Antibody variants against a bacterial DUF433 protein

How does an antibody grip a surface where charges sit right beside greasy side chains? This site on a bacterial DUF433 domain-containing protein mixes acidic, basic and hydrophobic residues across helices and loops. A binder has to cover the nonpolar parts without stripping water from charged groups and leaving them unpaired.

The target sequence is: MNNLLERITLNPEVVHGKPAIRGTRILVSSILEYLAGGDSIEDILEEFKELTKEDILACLAYASKAINHQEFKVPAA

The starting antibody Fv is: VH: QVQLVQSGAEVKKPGASVKVSCKAFGYDFLDYAMHWVRQAPGQGLEWVGWIIPFSGNKRYAQKFQGRVTMTRDTSISTAYMELSRLRSDDTAVYYCARDLDYAMPGYMAYWGQGTMVTVSS VL: DIQMTQSPSSVSASVGDRVTIACQASQSITNFLNWYQQRPGKAPQLLIYKASTLHSGVPSRFSGSGSGTDFTLTINSLQPEDFATYYCQQYKKGLLTFGGGTKLEIK

Modelled complex:
């Protein structure tokens, strides 16, 4: 688990500094959108042959950590 | 300003191959997937495939498996599509198109001008 | 392969009309559905992505709805510049398929 976050980079020279999988130009947000859209991890690995399961799990770990540091507010009723 | 400039029109005989180029301007070529889409005269759009310039990873529509090769030259920000064993029904305008957002293949917002490929005996 | 079926293949309508174009996937694509407009002699332009999100600069008279297999593009208060052919397109699992297109003709 602790090694998963090492798979995510924030490099200003890579996709305008957005969180990406190390050694690639694949955004964390893109992976999360595929998962939210119902693609399985296996579907994503077939689409992105350069990725491993651990890379996908790293995107989830990053999102989990980001939620703890940023509020996502649901509109009040 | 994003711009995609494609190579000029081609006339080919059946059985030949064609290679179309798409040079990218105004953005980091490595950051976005590039699609190829064709349109036969008077017909609808048909997706041919995509390539990720950074890795060279690619996906082709099943119809073109074995006949299409997509490559890129990152040093000149140029994508290529080569179609072999041409048939008359390959006559079409071939477009390159860049993704809208930062790396999610599926949104074709920036299009090249198109390259007419005519296959005639 | 996921097949996309558009209906109708063509439609005639008057300025000010509401027009609805349907698109059906052969299996669930959740919301992985985009809409494009193509004016004669021009490259296509993205209108709507993720089934219902308007692309930047697209007029609010355009809207998209649906999920799963059945999707709709609606144009409220049709304008003369909306004469074009419209395509739906899915991208499930990184494999893309277009619908056959719907030609919209202004009376």
């Amino acid at each position: 688990m602790n090694n998963l976050l090492e798979r995510i980079t924030l490099n200003p020279e890579v996709v305008h500094g957005k969180p990406a999988i190390r050694g690639t130009r694949i955004l964390v947000s893109s992976i999360l959108e595929y998962l939210a859209g119902g693609d399985s991890i296996e579907d994503i690995l077939e689409e992105f042959k350069e990725l491993t399961k651990e890379d996908i799990l790293a995107c989830l770990a990053y999102a989990s950590k980001a939620i703890n540091h940023q509020e996502f507010k649901v509109p009040a009723a | 300003q994003v711009q995609l400039v494609q190579s000029g029109a081609e006339v080919k005989k059946p059985g030949a191959s064609v290679k179309v180029s798409c040079k990218a301007f105004g953005y980091d070529f490595l950051d976005y997937a590039m699609h190829w889409v064709r349109q036969a005269p008077g017909q609808g759009l048909e997706w041919v495939g995509w390539i990720i310039p950074f890795s060279g990873n690619k996906r082709y529509a099943q119809k073109f498996q074995g006949r299409v090769t997509m490559t890129r030259d990152t040093s000149i920000s140029t994508a290529y599509m080569e179609l072999s064993r041409l048939r008359s029904d390959d006559t079409a305008v071939y477009y390159c198109a860049r993704d809208l957002d930062y790396a999610m293949p599926g949104y074709m917002a920036y299009w090249g001008q198109g390259t007419m490929v005519t296959v005639s005996s | 392969d996921i097949q996309m079926t558009q209906s109708p293949s063509s439609v005639s309508a008057s300025v000010g009309d509401r027009v609805t174009i349907a698109c059906q996937a052969s299996q669930s694509i959740t919301n992985f559905l985009n809409w494009y407009q193509q004016r004669p002699g021009k490259a296509p332009q993205l209108l709507i992505y993720k089934a219902s999100t308007l692309h930047s600069g697209v007029p609010s008279r355009f809207s998209g709805s649906g999920s799963g297999t059945d999707f709709t593009l609606t144009i409220n208060s049709l304008q003369p510049e909306d004469f074009a052919t419209y395509y739906c397109q899915q991208y499930k699992k990184g494999l893309l398929t277009f619908g056959g297109g719907t030609k919209l003709e202004i009376k």

Residues are numbered sequentially along each chain rather than by an antibody scheme, and antibody residues are marked heavy or light. Every structure here, and every verdict on whether a swap strengthens, weakens or maintains binding, comes from computation rather than measurement. Each design is compared with the current lead, initially the starting Fv.

1. What happens when light F32W enlarges an aromatic ring in CDR-L1? The design is predicted to bind far worse. Light Phe32 rests against Tyr34 and Gly37 on a target helix, whereas the tryptophan version cannot be placed reliably. A glycine lets a ring lie close to the helix backbone, and the larger indole may not fit that spot.

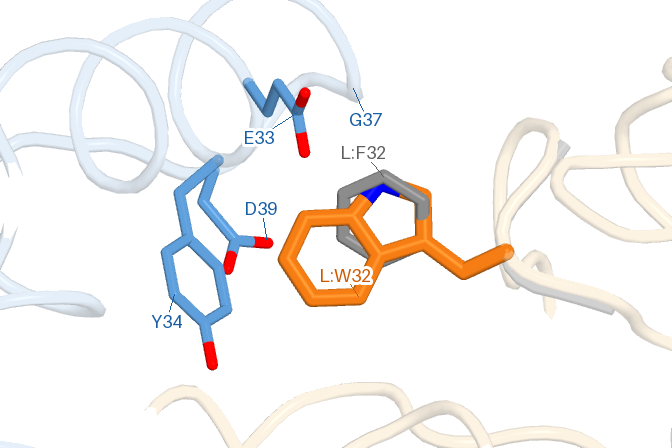
Light F32W near target Glu33, Tyr34, Gly37 and Asp39, with the old side chain gray, the new one orange and target residues blue. Here and below, any dashes link polar atoms that lie close in one sampled model; some don't hold up in repeat predictions, and the text doesn't count them.

2. How does heavy F54E, an acid in place of a ring in CDR-H2, fare? Predicted binding is much worse. Heavy Phe54 covers the target loop at Gly23, Thr24 and Arg25, and with glutamate no trustworthy complex emerges. An acid could in principle pair with that arginine, but it probably cannot replace a broad nonpolar face.

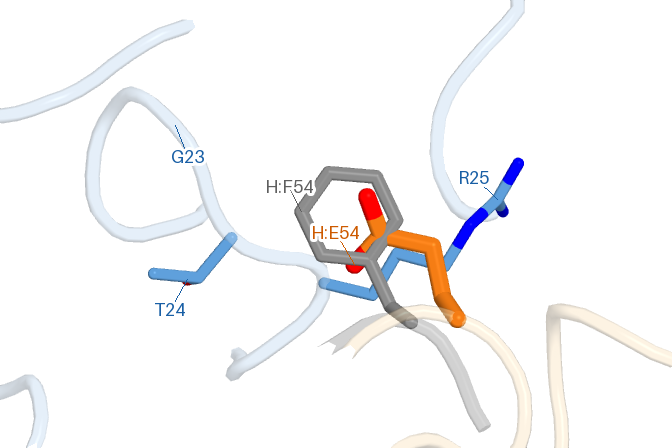
Heavy F54E beside target Gly23, Thr24 and Arg25.

3. What does heavy R59T do by shortening and neutralizing a CDR-H2 side chain? It is predicted to bind far worse, and its position on the target is uncertain. Heavy Arg59 only grazes target Glu46 and Glu47, so direct contact hardly explains the drop. Its positive charge may matter near those acids even without a close fit.

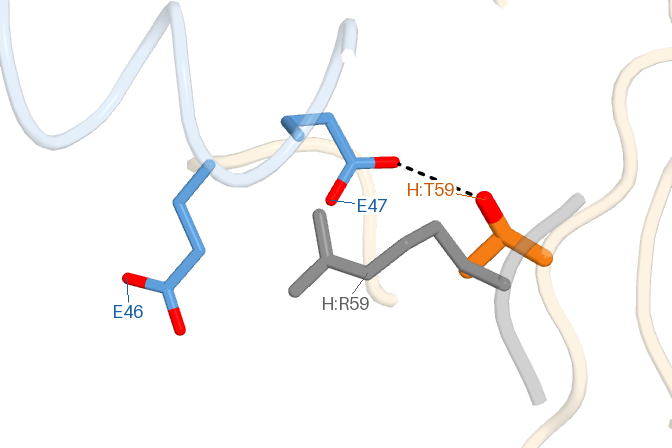
Heavy R59T with target Glu46 and Glu47.

4. What if the CDR-H2 ring becomes a branched hydrocarbon, as in heavy F54L? This design, too, is expected to bind much worse. No dependable arrangement replaces the phenylalanine's contact with target Gly23, Thr24 and Arg25. Since leucine and glutamate both fall short, the loop seems to need the flat shape of a ring as well as its greasiness.

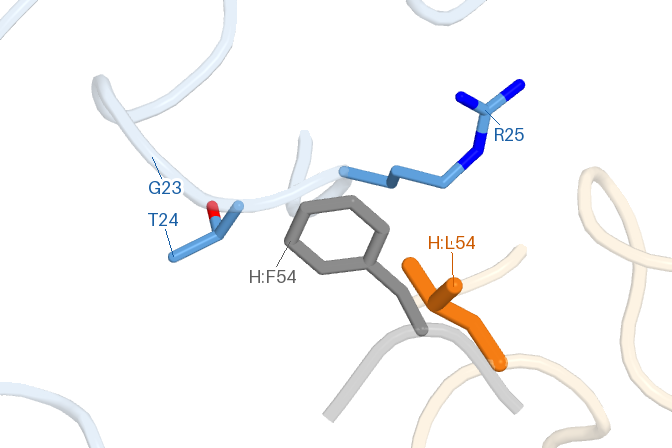
Heavy F54L beside target Gly23, Thr24 and Arg25.

5. Where does heavy D31G, which removes a CDR-H1 side chain, leave binding? Far worse, by prediction. Heavy Asp31 touches target Val15 and forms a salt bridge with target Arg25, while the glycine design has no well-defined bound structure. Losing the charge pair is a likely cause, and glycine may also loosen the loop.

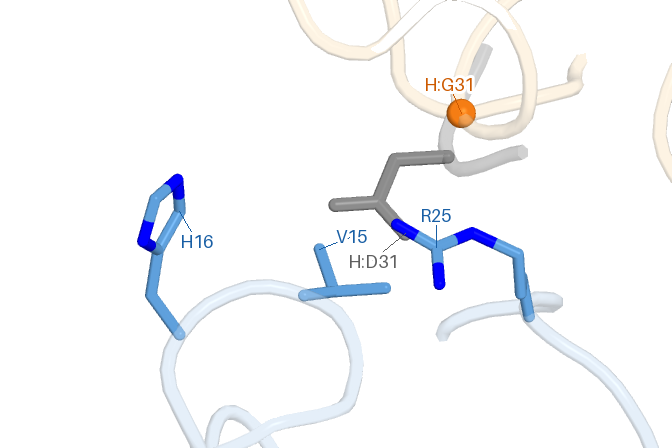
Heavy D31G near target Val15, His16 and Arg25.

6. How does CDR-L3 take the aromatic side chain of light K93Y? The modelled binding is much worse, with no reliable placement. Light Lys93 lies against target Asp43 and hydrogen-bonds through its backbone to target Asp39. Tyrosine has the same backbone atoms, so the trouble is more plausibly added bulk or lost positive charge beside an acidic patch.

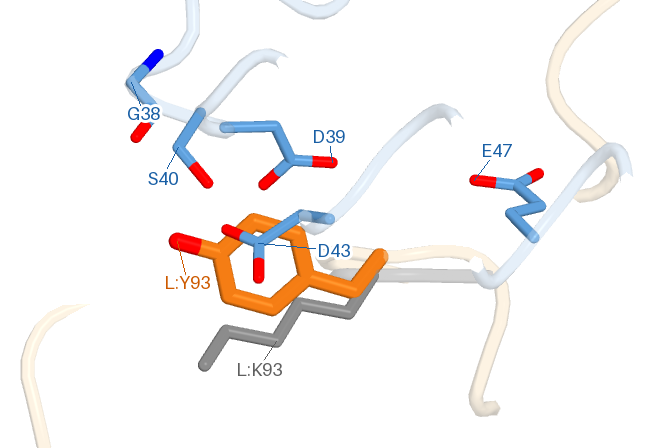
Light K93Y, laid onto the earlier design's pose, with target Gly38, Asp39, Ser40, Asp43 and Glu47.

7. What follows from heavy Y107I, which puts a branched side chain in CDR-H3? The design is predicted to bind far worse, and how it would sit is unresolved. Heavy Tyr107 makes only glancing contact with target Glu33, too little to account for this. The ring might help support the antibody's own loop.

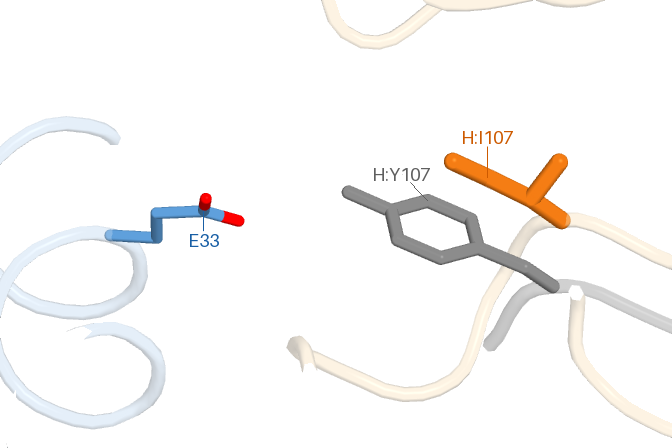
Heavy Y107I next to target Glu33.

8. Does trimming a carbon from CDR-H1 with heavy L30V matter? Yes, the prediction is for much worse binding. Heavy Leu30 leans on target Arg25, whereas valine yields no convincing complex. Shorter, and branched closer to the backbone, valine may fail to reach the arginine.

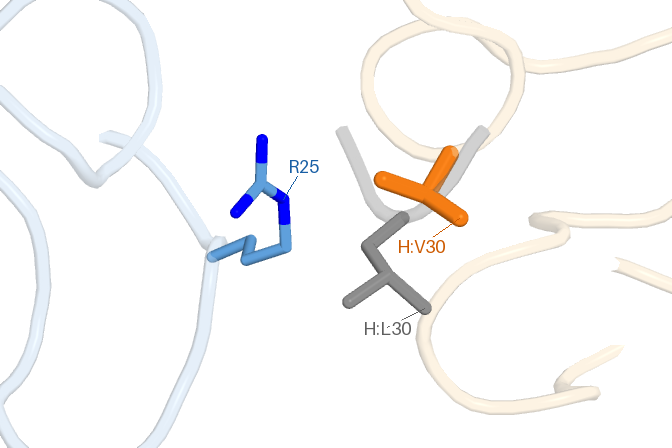
Heavy L30V next to target Arg25.

9. What comes of making CDR-L2 more hydrophobic with light K50L? Binding is computed to be far worse. Light Lys50 forms a salt bridge with Glu33 on the target helix, and the leucine design cannot be positioned with any certainty. Leucine presumably leaves that carboxylate without its partner.

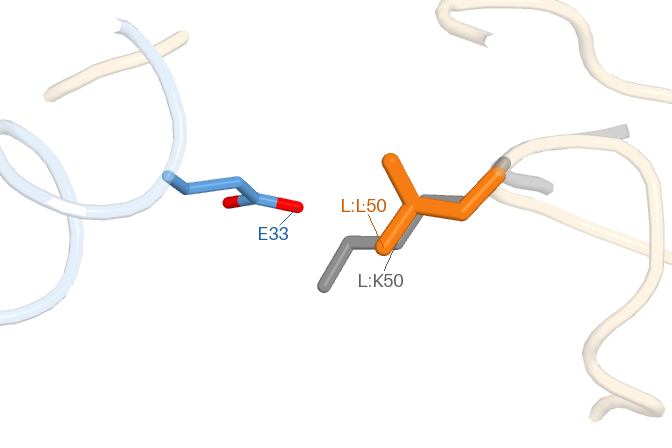
Light K50L with target Glu33.

10. And what of a larger residue in CDR-H1, with heavy L30W? It is predicted to bind much worse, so the starting Fv remains the current lead. Where leucine meets target Arg25, tryptophan gives no credible bound arrangement. Taken with the valine result, this suggests a position sensitive to size and shape, although indoles often stack well on arginine.

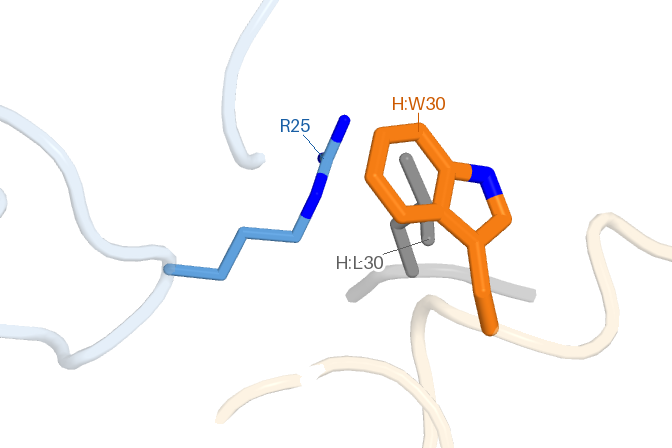
Heavy L30W next to target Arg25.

11. What happens when heavy Y102G takes a whole side chain out of CDR-H3? The design is predicted to bind far better and becomes the current lead. Heavy Tyr102 presses against target Val15, His16, Lys18 and Leu27, while glycine merely brushes Val15, Arg25 and Leu27. Around it, however, new hydrogen bonds join heavy Asp31 to the target Val15 backbone, heavy Tyr32 to target His16, and the heavy Ala103 backbone to that of target Arg25. Heavy Met104 gives up its contact with target Glu33. The tyrosine appears to act as a wedge, and removing it may let its neighbors settle onto the target.

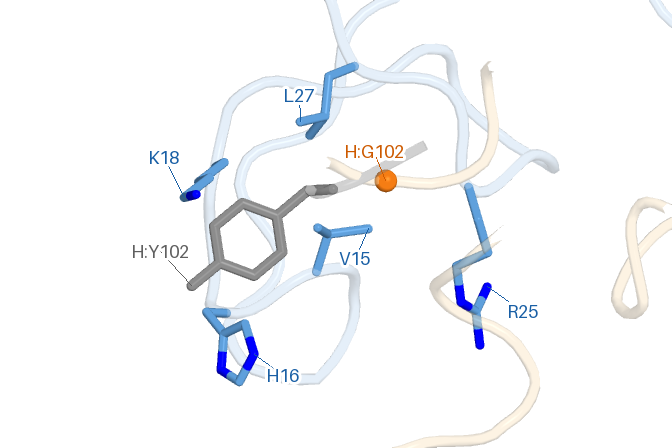
Heavy Y102G among target Val15, His16, Lys18, Arg25 and Leu27.

12. With heavy Gly102 in place, what does light G94H do in CDR-L3? It is predicted to bind better, and the current lead now carries both swaps. Light Gly94 offers a backbone hydrogen bond to target Glu47, whereas histidine nestles against target Tyr34, Glu47 and Phe48. The light Tyr91 backbone also gains a hydrogen bond to target Tyr34. In exchange, heavy Met104 leaves target Ile26, and hydrogen bonds are lost from the heavy Pro105 backbone to target Tyr34 and from heavy Tyr107 to target Glu33. Filling space beside the target's aromatic rings seems to outweigh those losses.

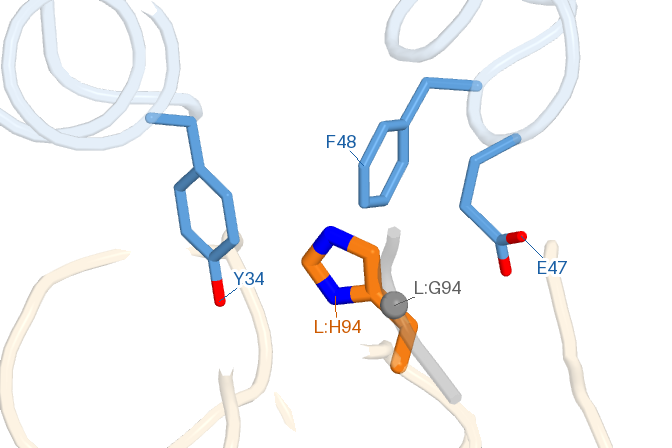
Light G94H with target Tyr34, Glu47 and Phe48.

13. How does light K92R, exchanging one CDR-L3 base for another, compare? Its predicted binding is worse, so lysine stays. Both residues form a salt bridge with target Asp39 and a hydrogen bond to the target Gly37 backbone, but only lysine also fits snugly against Gly37. That fit may be the difference, and regaining the heavy Pro105 and Tyr107 hydrogen bonds does not rescue the design.

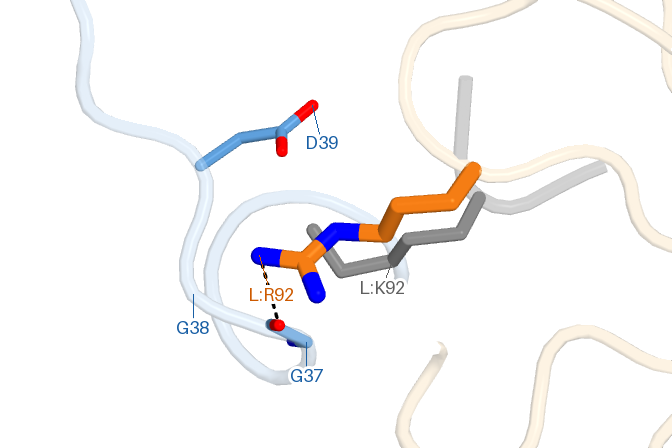
Light K92R near target Gly37, Gly38 and Asp39.

14. What is the effect of a smaller CDR-L1 side chain, from light F32V? This design is expected to bind far worse. Valine loses the ring's contact with target Tyr34 and scarcely reaches Gly37. Light Tyr91 loses its hydrogen bond to target Tyr34, and light Lys92 its bonds to target Gly37 and Asp39, although heavy Met104, Pro105 and Tyr107 recover their contacts with target Ile26, Tyr34 and Glu33. With tryptophan also disfavored, phenylalanine seems to be the size that seats this part of the light chain.

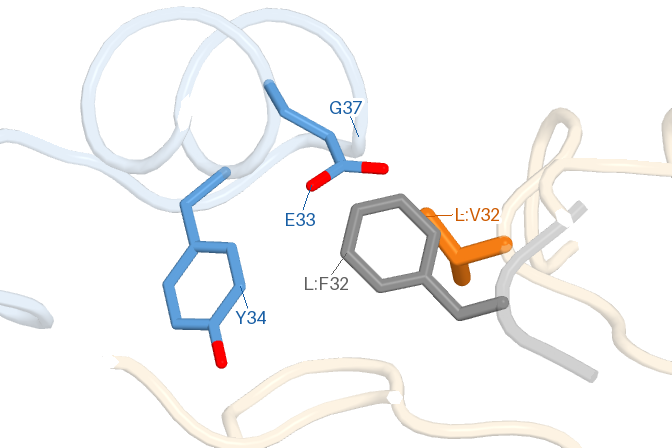
Light F32V beside target Glu33, Tyr34 and Gly37.

15. What does an added positive charge in CDR-H2 bring, with heavy N57R? The design is predicted to bind about as well as the current lead, which keeps its asparagine. Either residue hydrogen-bonds to the target Glu47 backbone. Arginine replaces a hydrogen bond to target Glu50 with a salt bridge and close packing, but heavy Ser55 loses its own bond to that glutamate. Gain and loss may simply cancel.

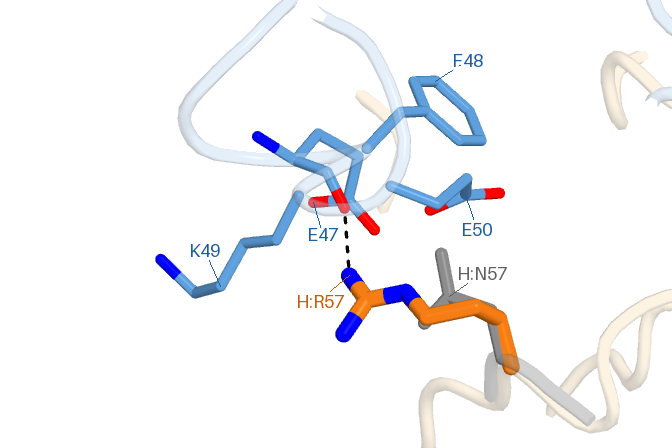
Heavy N57R with target Glu47, Phe48, Lys49 and Glu50.

16. How does a ring without a hydroxyl behave in CDR-H3, as in heavy G102F? Predicted binding is far worse, and glycine is retained. Phenylalanine replaces glycine's faint contacts with those tyrosine makes, against target Val15, His16, Lys18 and Leu27. Light His94 gains hydrogen bonds to target Tyr34 and Glu47, but heavy Asp28 loses its salt bridge to target Arg25, heavy Ile52 its contact with target Phe48, and heavy Ser55 its bond to target Glu50. Both rings trail glycine, which points to bulk rather than the hydroxyl as the obstacle.

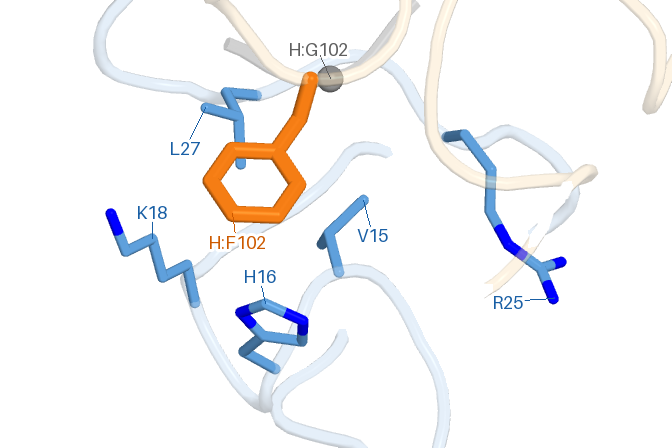
Heavy G102F among target Val15, His16, Lys18, Arg25 and Leu27.

The best design of the series is heavy Y102G + light G94H, which has a confidently modelled interface and is predicted to bind far better than the start.

Its sequence is: VH: QVQLVQSGAEVKKPGASVKVSCKAFGYDFLDYAMHWVRQAPGQGLEWVGWIIPFSGNKRYAQKFQGRVTMTRDTSISTAYMELSRLRSDDTAVYYCARDLDGAMPGYMAYWGQGTMVTVSS VL: DIQMTQSPSSVSASVGDRVTIACQASQSITNFLNWYQQRPGKAPQLLIYKASTLHSGVPSRFSGSGSGTDFTLTINSLQPEDFATYYCQQYKKHLLTFGGGTKLEIK

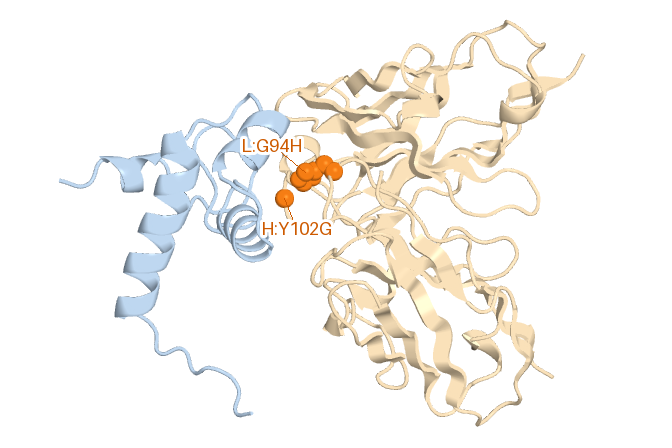
The whole final complex, with the target pale blue, the binder pale orange and side chains that differ from the start as orange spheres.

What, then, does this target want? Around target Arg25, the predictions favor acids at heavy 28 and 31, leucine at heavy 30 and a flat phenylalanine at heavy 54. They prefer glycine at heavy 102, apparently so that heavy Asp31, Tyr32 and Ala103 can hydrogen-bond to the target's loops.

Over target Tyr34 and Phe48, the favored design places light Phe32 and His94 together with the nonpolar heavy Ile52, Met104 and Pro105. It meets target Glu33, Asp39 and Glu47 with the positive charges of light Lys50, light Lys92 and heavy Arg59, while neutral heavy Ser55 and Asn57 suffice at target Glu50.

The predictions argue against an aromatic ring at heavy 102, resizing light Phe32 or heavy Leu30, and removing charged partners. They also favor keeping light Lys93 and heavy Tyr107, even though neither is prominent in the final interface.